# Nanobody mutations against a Dyadobacter sigma-70 region 2 protein

Target sequence: MHGTVVVITLGHSHSYMRDEFHFTQQQLELGLKANQRAAFEYFYDLHSPALYGIICKIVPDREKASEILQEAFIEFWQKIRLYDAKSGTIFRWALHIARRIAMERAKDKLPVT

Starting nanobody (VHH): DVQLVESGGGLVQPGGSLRLSCAYSGSIALIKTVDWYRQAPGKERELVAGINVADADYADSTNYADSVKGRFTISRDSAKNTVYLQMNSLKPEDTAVYYCNARLVFRGIKANYWGQGTQVTVSS

Here is the predicted structure of the unmutated complex.
């Protein structure tokens, strides 16, 4: 089991020409499930700041919050085929993943405080 | 999840050839490279060959360890999500477990996924 060396750039902009990649909720779901890289780029750029902020409310350490966001996106990416619209929007589904991981990491630190 | 399945290993005489396959599946949209590594008895795992699989334009970007250049060729079939390692002019020092590695690189996020390996034995 080898750990992943992770560098997260919390950039607010990927490309100023991204207006061409407008996705509706349904188009985003289809693109993500079809393994379209543009859909993942759109979703990450649009939602990662909000997900990061929510993680920070659970784990205030900014470096650890960045690691958690990254872990959440890896799980999101690995499990997107399991997403069902009956579970809510894709954002809310990703949020559940992020919150679960953040809460697990917060619990892991309780014995050491 | 990303799953990697290696096949094609076996026993072969010096000078012979084998073709290894690595089929990758699952949530593969963000995989950038697929590499072959090997680990000989008593040695560290080392890179053998790598190929960029992210570009649908099929202009493959490949690299090789010096010890295998001219004898090994890495290639892919993007329709099958499979990477091949053609190994020619095999030598006893090529004896090793060969592992397939898929690397995700996305927005600074990096992850690696490994197969279980396939044994290649070059012996008289």
């Amino acid at each position: 089991m080898h750990g992943t060396v992770v560098v997260i750039t919390l950039g607010h902009s990927h490309s100023y020409m991204r207006d061409e990649f407008h996705f509706t909720q349904q188009q985003l779901e289809l693109g993500l499930k079809a393994n379209q890289r543009a859909a993942f780029e759109y979703f990450y750029d649009l939602h990662s700041p909000a997900l990061y902020g929510i993680i920070c409310k659970i784990v205030p350490d900014r470096e650890k919050a960045s690691e958690i966001l990254q872990e959440a996106f890896i799980e999101f990416w690995q499990k997107i085929r399991l997403y069902d619209a009956k579970s809510g929007t894709i954002f809310r589904w990703a949020l559940h993943i992020a919150r679960r991981i953040a809460m697990e990491r917060a619990k892991d630190k309780l014995p050491v405080t | 999840d990303v799953q990697l399945v290696e096949s094609g290993g076996g026993l072969v005489q010096p000078g012979g050839s084998l073709r290894l396959s690595c089929a990758y599946s699952g949530s593969i949209a963000l995989i950038k490279t697929v590499d072959w590594y090997r680990q000989a008895p008593g040695k560290e795992r080392e890179l053998v060959a790598g190929i960029n699989v992210a570009d649908a334009d099929y202009a493959d970007s490949t690299n090789y360890a010096d010890s295998v250049k001219g004898r090994f060729t890495i290639s892919r079939d993007s329709a099958k999500n499979t990477v091949y390692l053609q190994m020619n002019s095999l030598k006893p020092e090529d004896t090793a477990v060969y592992y397939c590695n898929a690397r995700l690189v996305f927005r600074g996020i990096k992850a690696n996924y490994w197969g279980q390996g396939t044994q290649v034995t070059v012996s008289s």

The target is an RNA polymerase sigma-70 region 2 domain-containing protein from Dyadobacter, possibly a single domain of it. The site is mostly helical. Target F40, Y44, F73, I74 and W77 form an aromatic, hydrophobic surface, accompanied by polar N35, Q70 and Q78, basic R37, and acidic E41 and D45.

In the starting design, the binder's CDR1 lies against target N35, R37, F40, W77 and Q78, while CDR3 spans the hydrophobic surface and reaches the acidic pair. Residues are numbered sequentially along each chain, not by an antibody scheme. All structures and binding changes here are computed predictions, not experimental observations.

## 1. L104W

L104W, in CDR3, is predicted to bind more weakly than the starting design, which remains the current lead. Binder L104 rests against target W77, and with tryptophan in its place the complex cannot be modelled reliably. The indole may be too bulky for the space, although there are no trustworthy contacts to confirm this.

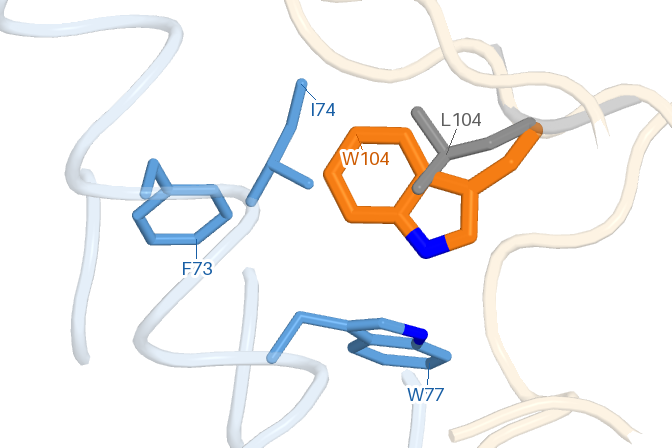
L104W near target F73, I74 and W77, with the old side chain in gray, the new one in orange and target residues in blue. Throughout, dashed lines are the polar contacts of just the one model drawn; the text follows the consensus of the predictions, so the two can differ.

## 2. S27N/Y113F

With S27N in CDR1 and Y113F in CDR3, predicted affinity increases greatly, and this candidate becomes the current lead. Binder S27 hydrogen bonds to the backbone of target W77 and Q78. N27 keeps the bond to W77 and leaves Q78, but its longer amide side chain also bonds to target N35 and touches F40.

Binder F113, lacking the hydroxyl, trades a hydrogen bond to target Q78 for packing against it and stays on W77. Elsewhere, binder L30 gains target F73, and binder V105 loses a backbone hydrogen bond to target R37. Neither mutation is tested alone, so the gain belongs to the pair.

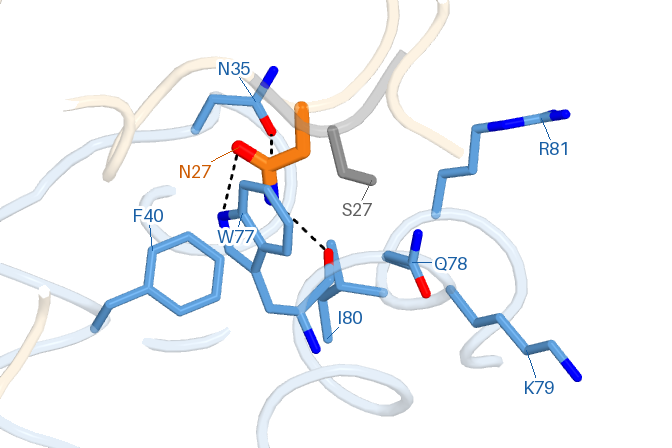
S27N with target N35, F40, W77, Q78 and their neighbours.

## 3. L30F

The CDR1 mutation L30F is predicted to be strongly deleterious and is not kept. Binder L30 sits among target R37, F40, F73 and W77, whereas F30 reaches E41 and gives up F73. Binder A29, I31 and F106 also lose contact with target F40, W77 and F73, respectively, which suggests that the larger ring unsettles the packing around it.

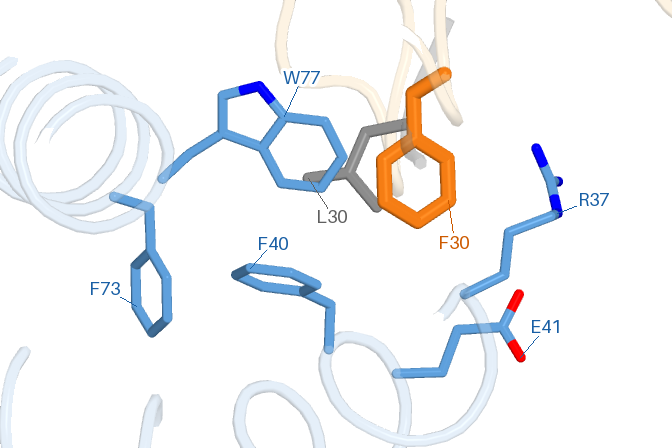
L30F among target R37, F40, E41, F73 and W77.

## 4. F106R

The modelled interface deteriorates sharply with F106R in CDR3, so the current lead stands. Binder F106 contacts target R37, F40, E41, Y44 and F73, while the arginine candidate has no dependable placement. Despite the nearby target E41, a charged group is probably a poor substitute for a ring surrounded by aromatics.

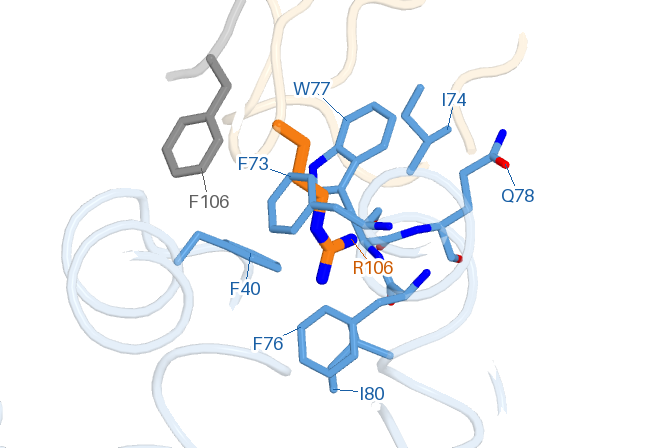
F106R overlaid on the earlier design's pose, with target residues including F40, F73, I74 and W77.

## 5. L104F

L104F in CDR3 is predicted to bind more tightly and joins the current lead. Where leucine touches only target W77, binder F104 spans target F73, I74 and W77, although binder N27 loses a hydrogen bond to W77. Given the tryptophan result, a phenyl ring seems large enough to bridge this hydrophobic patch without crowding it.

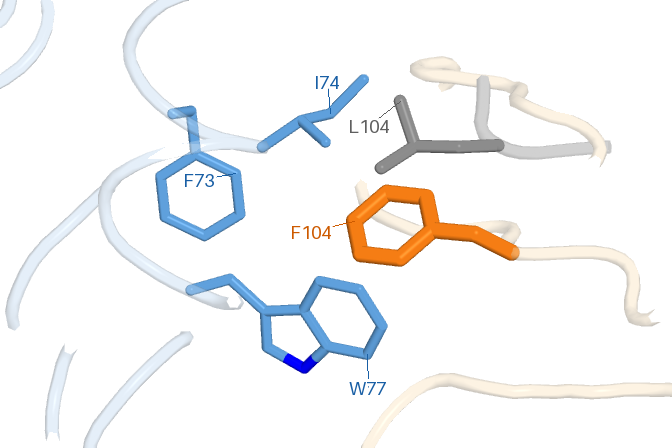
L104F beside target F73, I74 and W77.

## 6. I31V

Shortening a CDR1 side chain with I31V is expected to hurt, and isoleucine stays. Both residues touch target W77, so the contacts do not explain the difference. Valine may simply cover less of the indole.

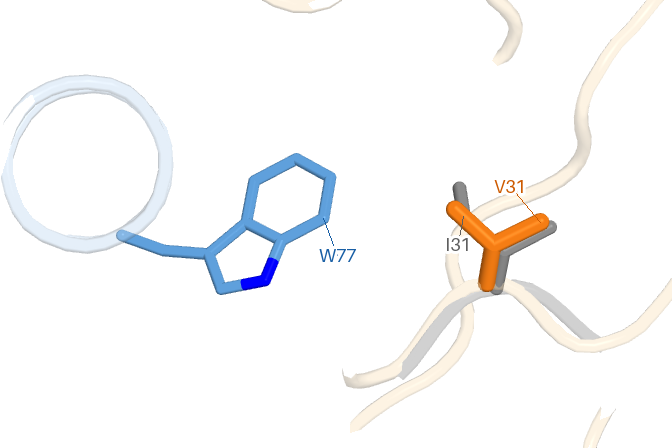
I31V next to target W77.

## 7. L30F

Repeated on the current lead, which now carries F104, L30F is predicted to be neutral and is not adopted. Binder F30 again exchanges target F73 for E41. Binder N27 regains its hydrogen bond to target W77, while binder A29, F104 and F106 lose target N35, I74 and F40, respectively.

One possible reason for the contrast with candidate 3 is that binder F104 now helps cover target F73, making that contact from position 30 easier to spare. A mutation's effect can depend on its neighbours.

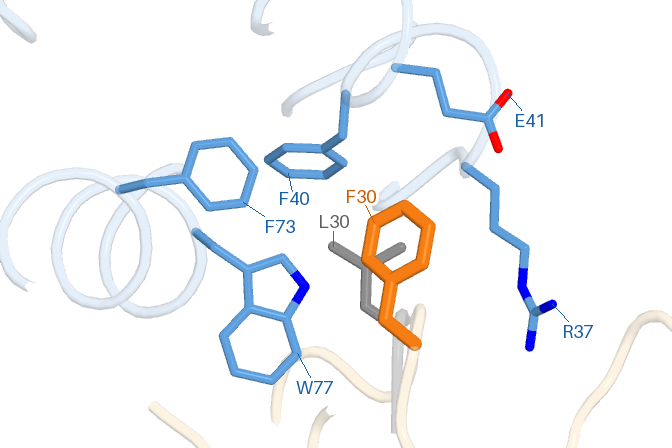
L30F with target R37, F40, E41, F73 and W77 around it.

## 8. L30I

Predicted affinity decreases steeply with L30I, and the current lead keeps leucine. Binder L30 fits among target R37, F40, F73 and W77, but its isomer yields no reliable complex. Since size and hydrophobicity hardly change, the likely cause is shape: isoleucine branches closer to the CDR1 backbone.

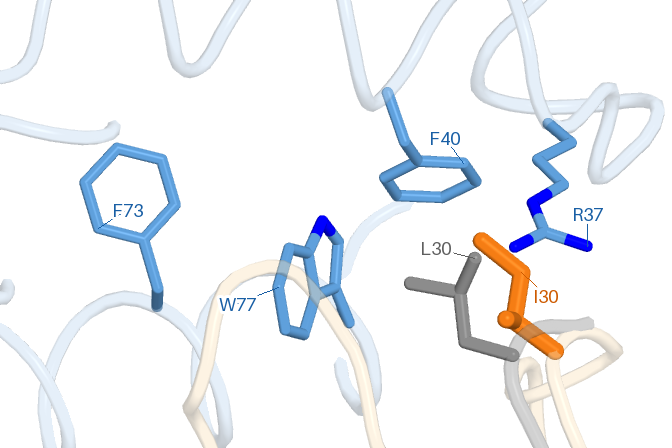
L30I among target R37, F40, F73 and W77.

## 9. F106L

The CDR3 candidate F106L is predicted to bind much more weakly and is set aside. Leucine retains target F40 and E41 but loses Y44 and F73. Binder L30 and F104 also come away from target F73, and new backbone hydrogen bonds from binder L30 and V105 to target R37 apparently do not compensate. Together with F106R, this suggests that the position needs the reach and flat face of a ring as well as hydrophobicity.

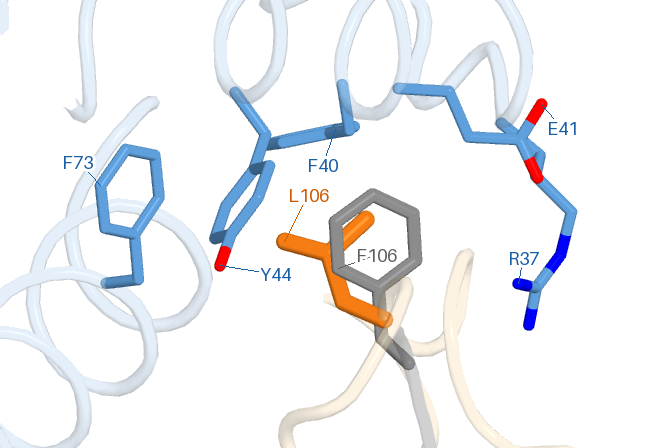
F106L with target R37, F40, E41, Y44 and F73.

## 10. A29V

The modelled interface improves with A29V in CDR1, and the mutation is carried forward. Binder A29 touches target N35 and makes a backbone hydrogen bond to target W77. Valine preserves both and extends to target R37 and F40. Its extra methyl groups plausibly fill space beside the phenyl ring and the aliphatic part of the arginine.

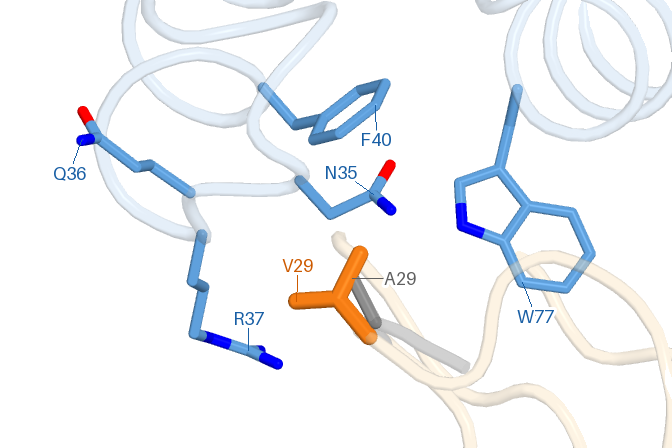
A29V near target N35, Q36, R37, F40 and W77.

## 11. R107Y/I109S

The CDR3 pair R107Y/I109S is expected to hurt badly, leaving the current lead unchanged. Binder R107 lies along target E41 and Y44 and forms a salt bridge with D45, while binder I109 contacts target Y44, Q70, F73 and I74. The double mutant cannot be placed with confidence. It removes both a positive charge and a hydrophobic side chain, and their effects cannot be separated here.

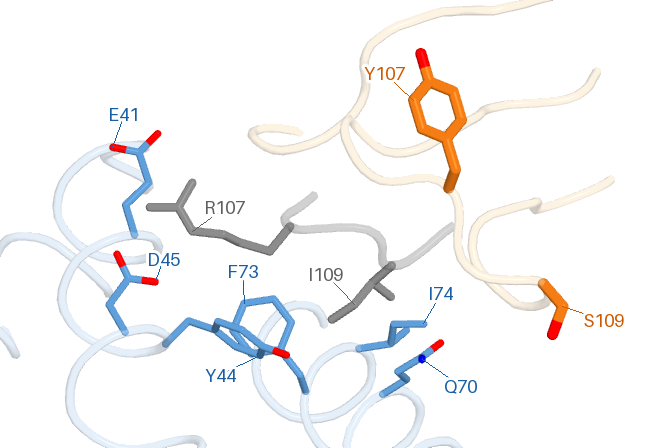
R107Y/I109S overlaid on the earlier design's pose, with target E41, Y44, D45, Q70, F73 and I74.

## 12. F104Q

F104Q in CDR3 brings a large decrease in predicted affinity and is dropped. The ring spanning target F73, I74 and W77 gives way to a flexible amide, and the binding geometry becomes uncertain. A polar group probably gains too little on this hydrophobic patch to repay the cost of shedding its water.

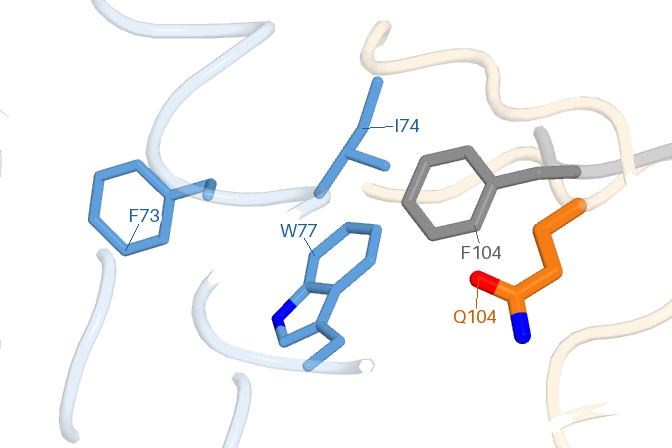
F104Q beside target F73, I74 and W77.

## 13. F106L/R107Y

Combined in CDR3, F106L/R107Y is predicted to be highly deleterious, and neither mutation is retained. The binder gives up the ring that meets target F40, Y44 and F73, along with the charge that pairs with target D45, and no credible arrangement emerges. F106L alone is already very unfavorable in an earlier background, so this says little about tyrosine at 107.

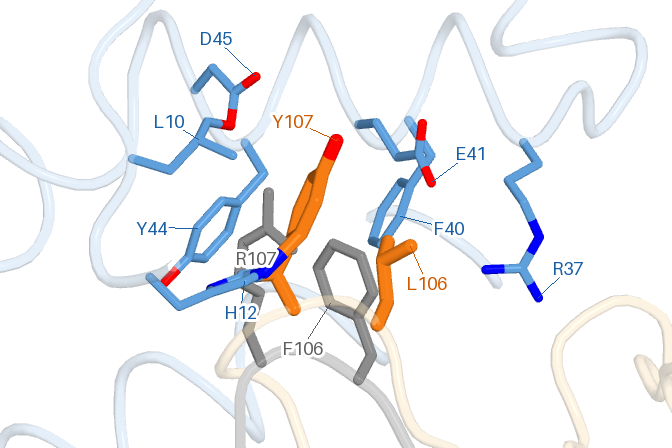
F106L/R107Y with target residues including R37, F40, E41, Y44 and D45.

## 14. A111Y

With A111Y in CDR3, the nanobody is predicted to bind far more weakly, so alanine remains. Binder A111 only grazes target I74, and the tyrosine candidate has no well-defined position on the target. A clash or a disturbed loop could be responsible. Sparse contact does not necessarily mean there is room for a large ring.

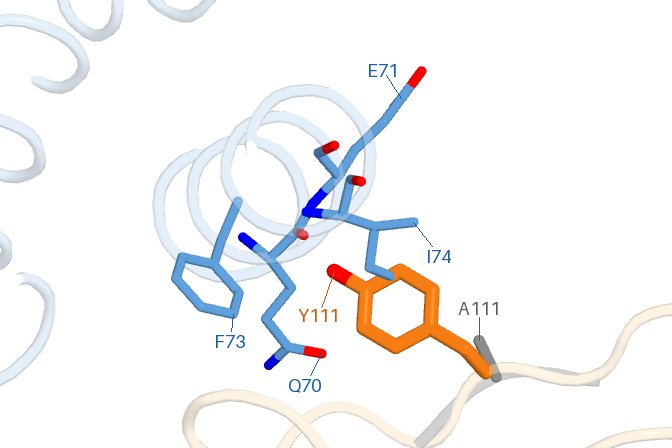
A111Y overlaid on the earlier design's pose, near target Q70, E71, F73 and I74.

## 15. V105I

Predicted affinity is essentially unchanged by V105I in CDR3, and the current lead keeps valine. Either side chain makes only marginal contact with target R37, so the added carbon appears to find nothing useful to cover.

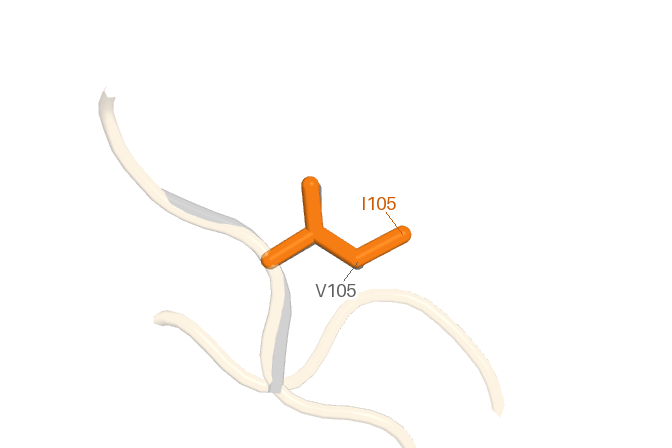
V105I, with no target residue close enough to be drawn.

## 16. R107T

R107T in CDR3 makes the modelled interface deteriorate severely and is not kept. Arginine supplies the salt bridge to target D45 and packing against E41 and Y44, whereas threonine gives no trustworthy model of the complex. Being short and uncharged, it probably can neither reach nor complement the acidic patch.

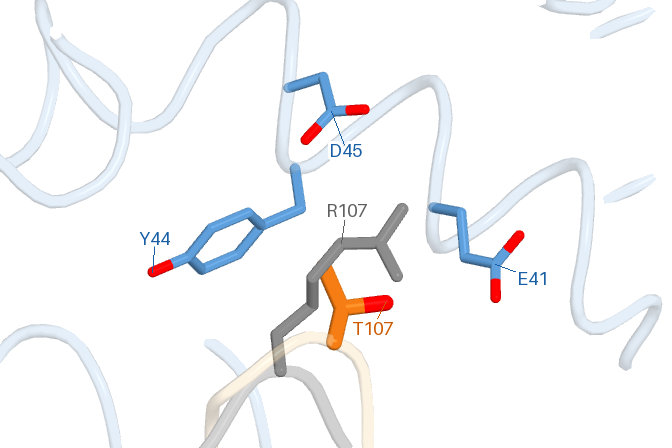
R107T near target E41, Y44 and D45.

## 17. R107K

R107K is predicted to be neutral, and arginine stays in the current lead. Although the binder shifts on the target, lysine preserves the salt bridge to target D45 and the contacts with E41 and Y44. Set against threonine, this suggests that a long, positive side chain matters more than the guanidinium group itself.

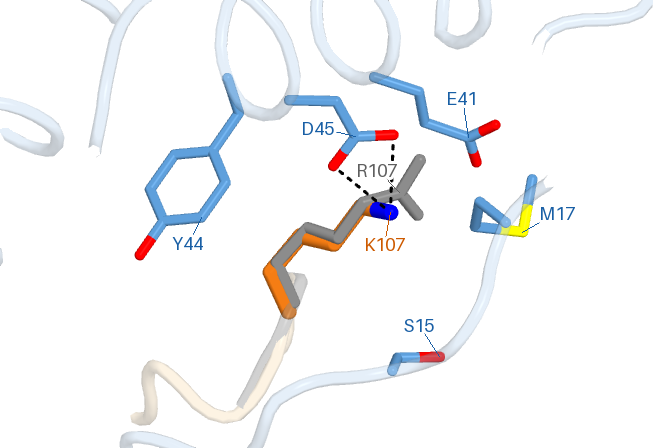
R107K with the old binder overlaid on the new pose, showing target S15, M17, E41, Y44 and D45.

## Final design and what the target favors

The best design overall is candidate 10, which carries S27N/A29V/L104F/Y113F. It is predicted to bind far more tightly than the starting nanobody, and its interface is modelled with confidence.

Final sequence: DVQLVESGGGLVQPGGSLRLSCAYSGNIVLIKTVDWYRQAPGKERELVAGINVADADYADSTNYADSVKGRFTISRDSAKNTVYLQMNSLKPEDTAVYYCNARFVFRGIKANFWGQGTQVTVSS

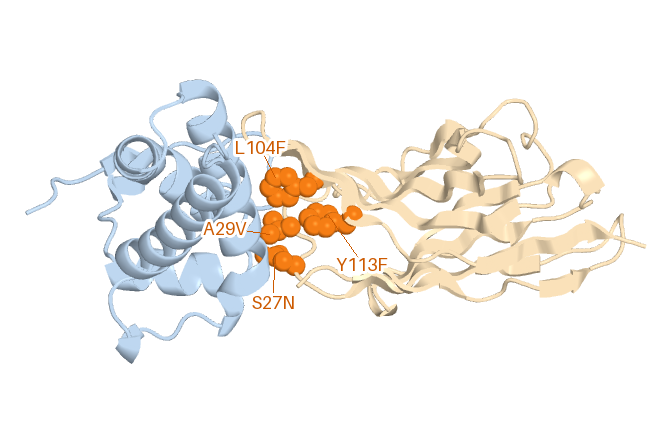
The final complex, with the target in pale blue, the binder in pale orange and side chains that differ from the start as orange spheres.

The predictions favor closely fitted hydrophobic coverage of target F40, Y44, F73, I74 and W77. In the binder's CDR3, this means phenylalanine at 104 and 106, together with arginine or lysine at 107 to pair with target D45. Binder I109 also covers the hydrophobic surface, though it is never varied alone.

In CDR1, they favor valine at 29, leucine at 30 and isoleucine at 31. Binder N27, which hydrogen bonds to target N35 and the backbone of W77, is favored jointly with binder F113. The peripheral binder position 105 accepts either valine or isoleucine.

On the binder, the predictions argue against polar or charged replacements for the rings at 104 and 106, leucine at 106, a short neutral residue at 107, and the bulk of W104 or Y111. Position 30 needs particular care: isoleucine is strongly disfavored, and phenylalanine is at best neutral, depending on the residues around it.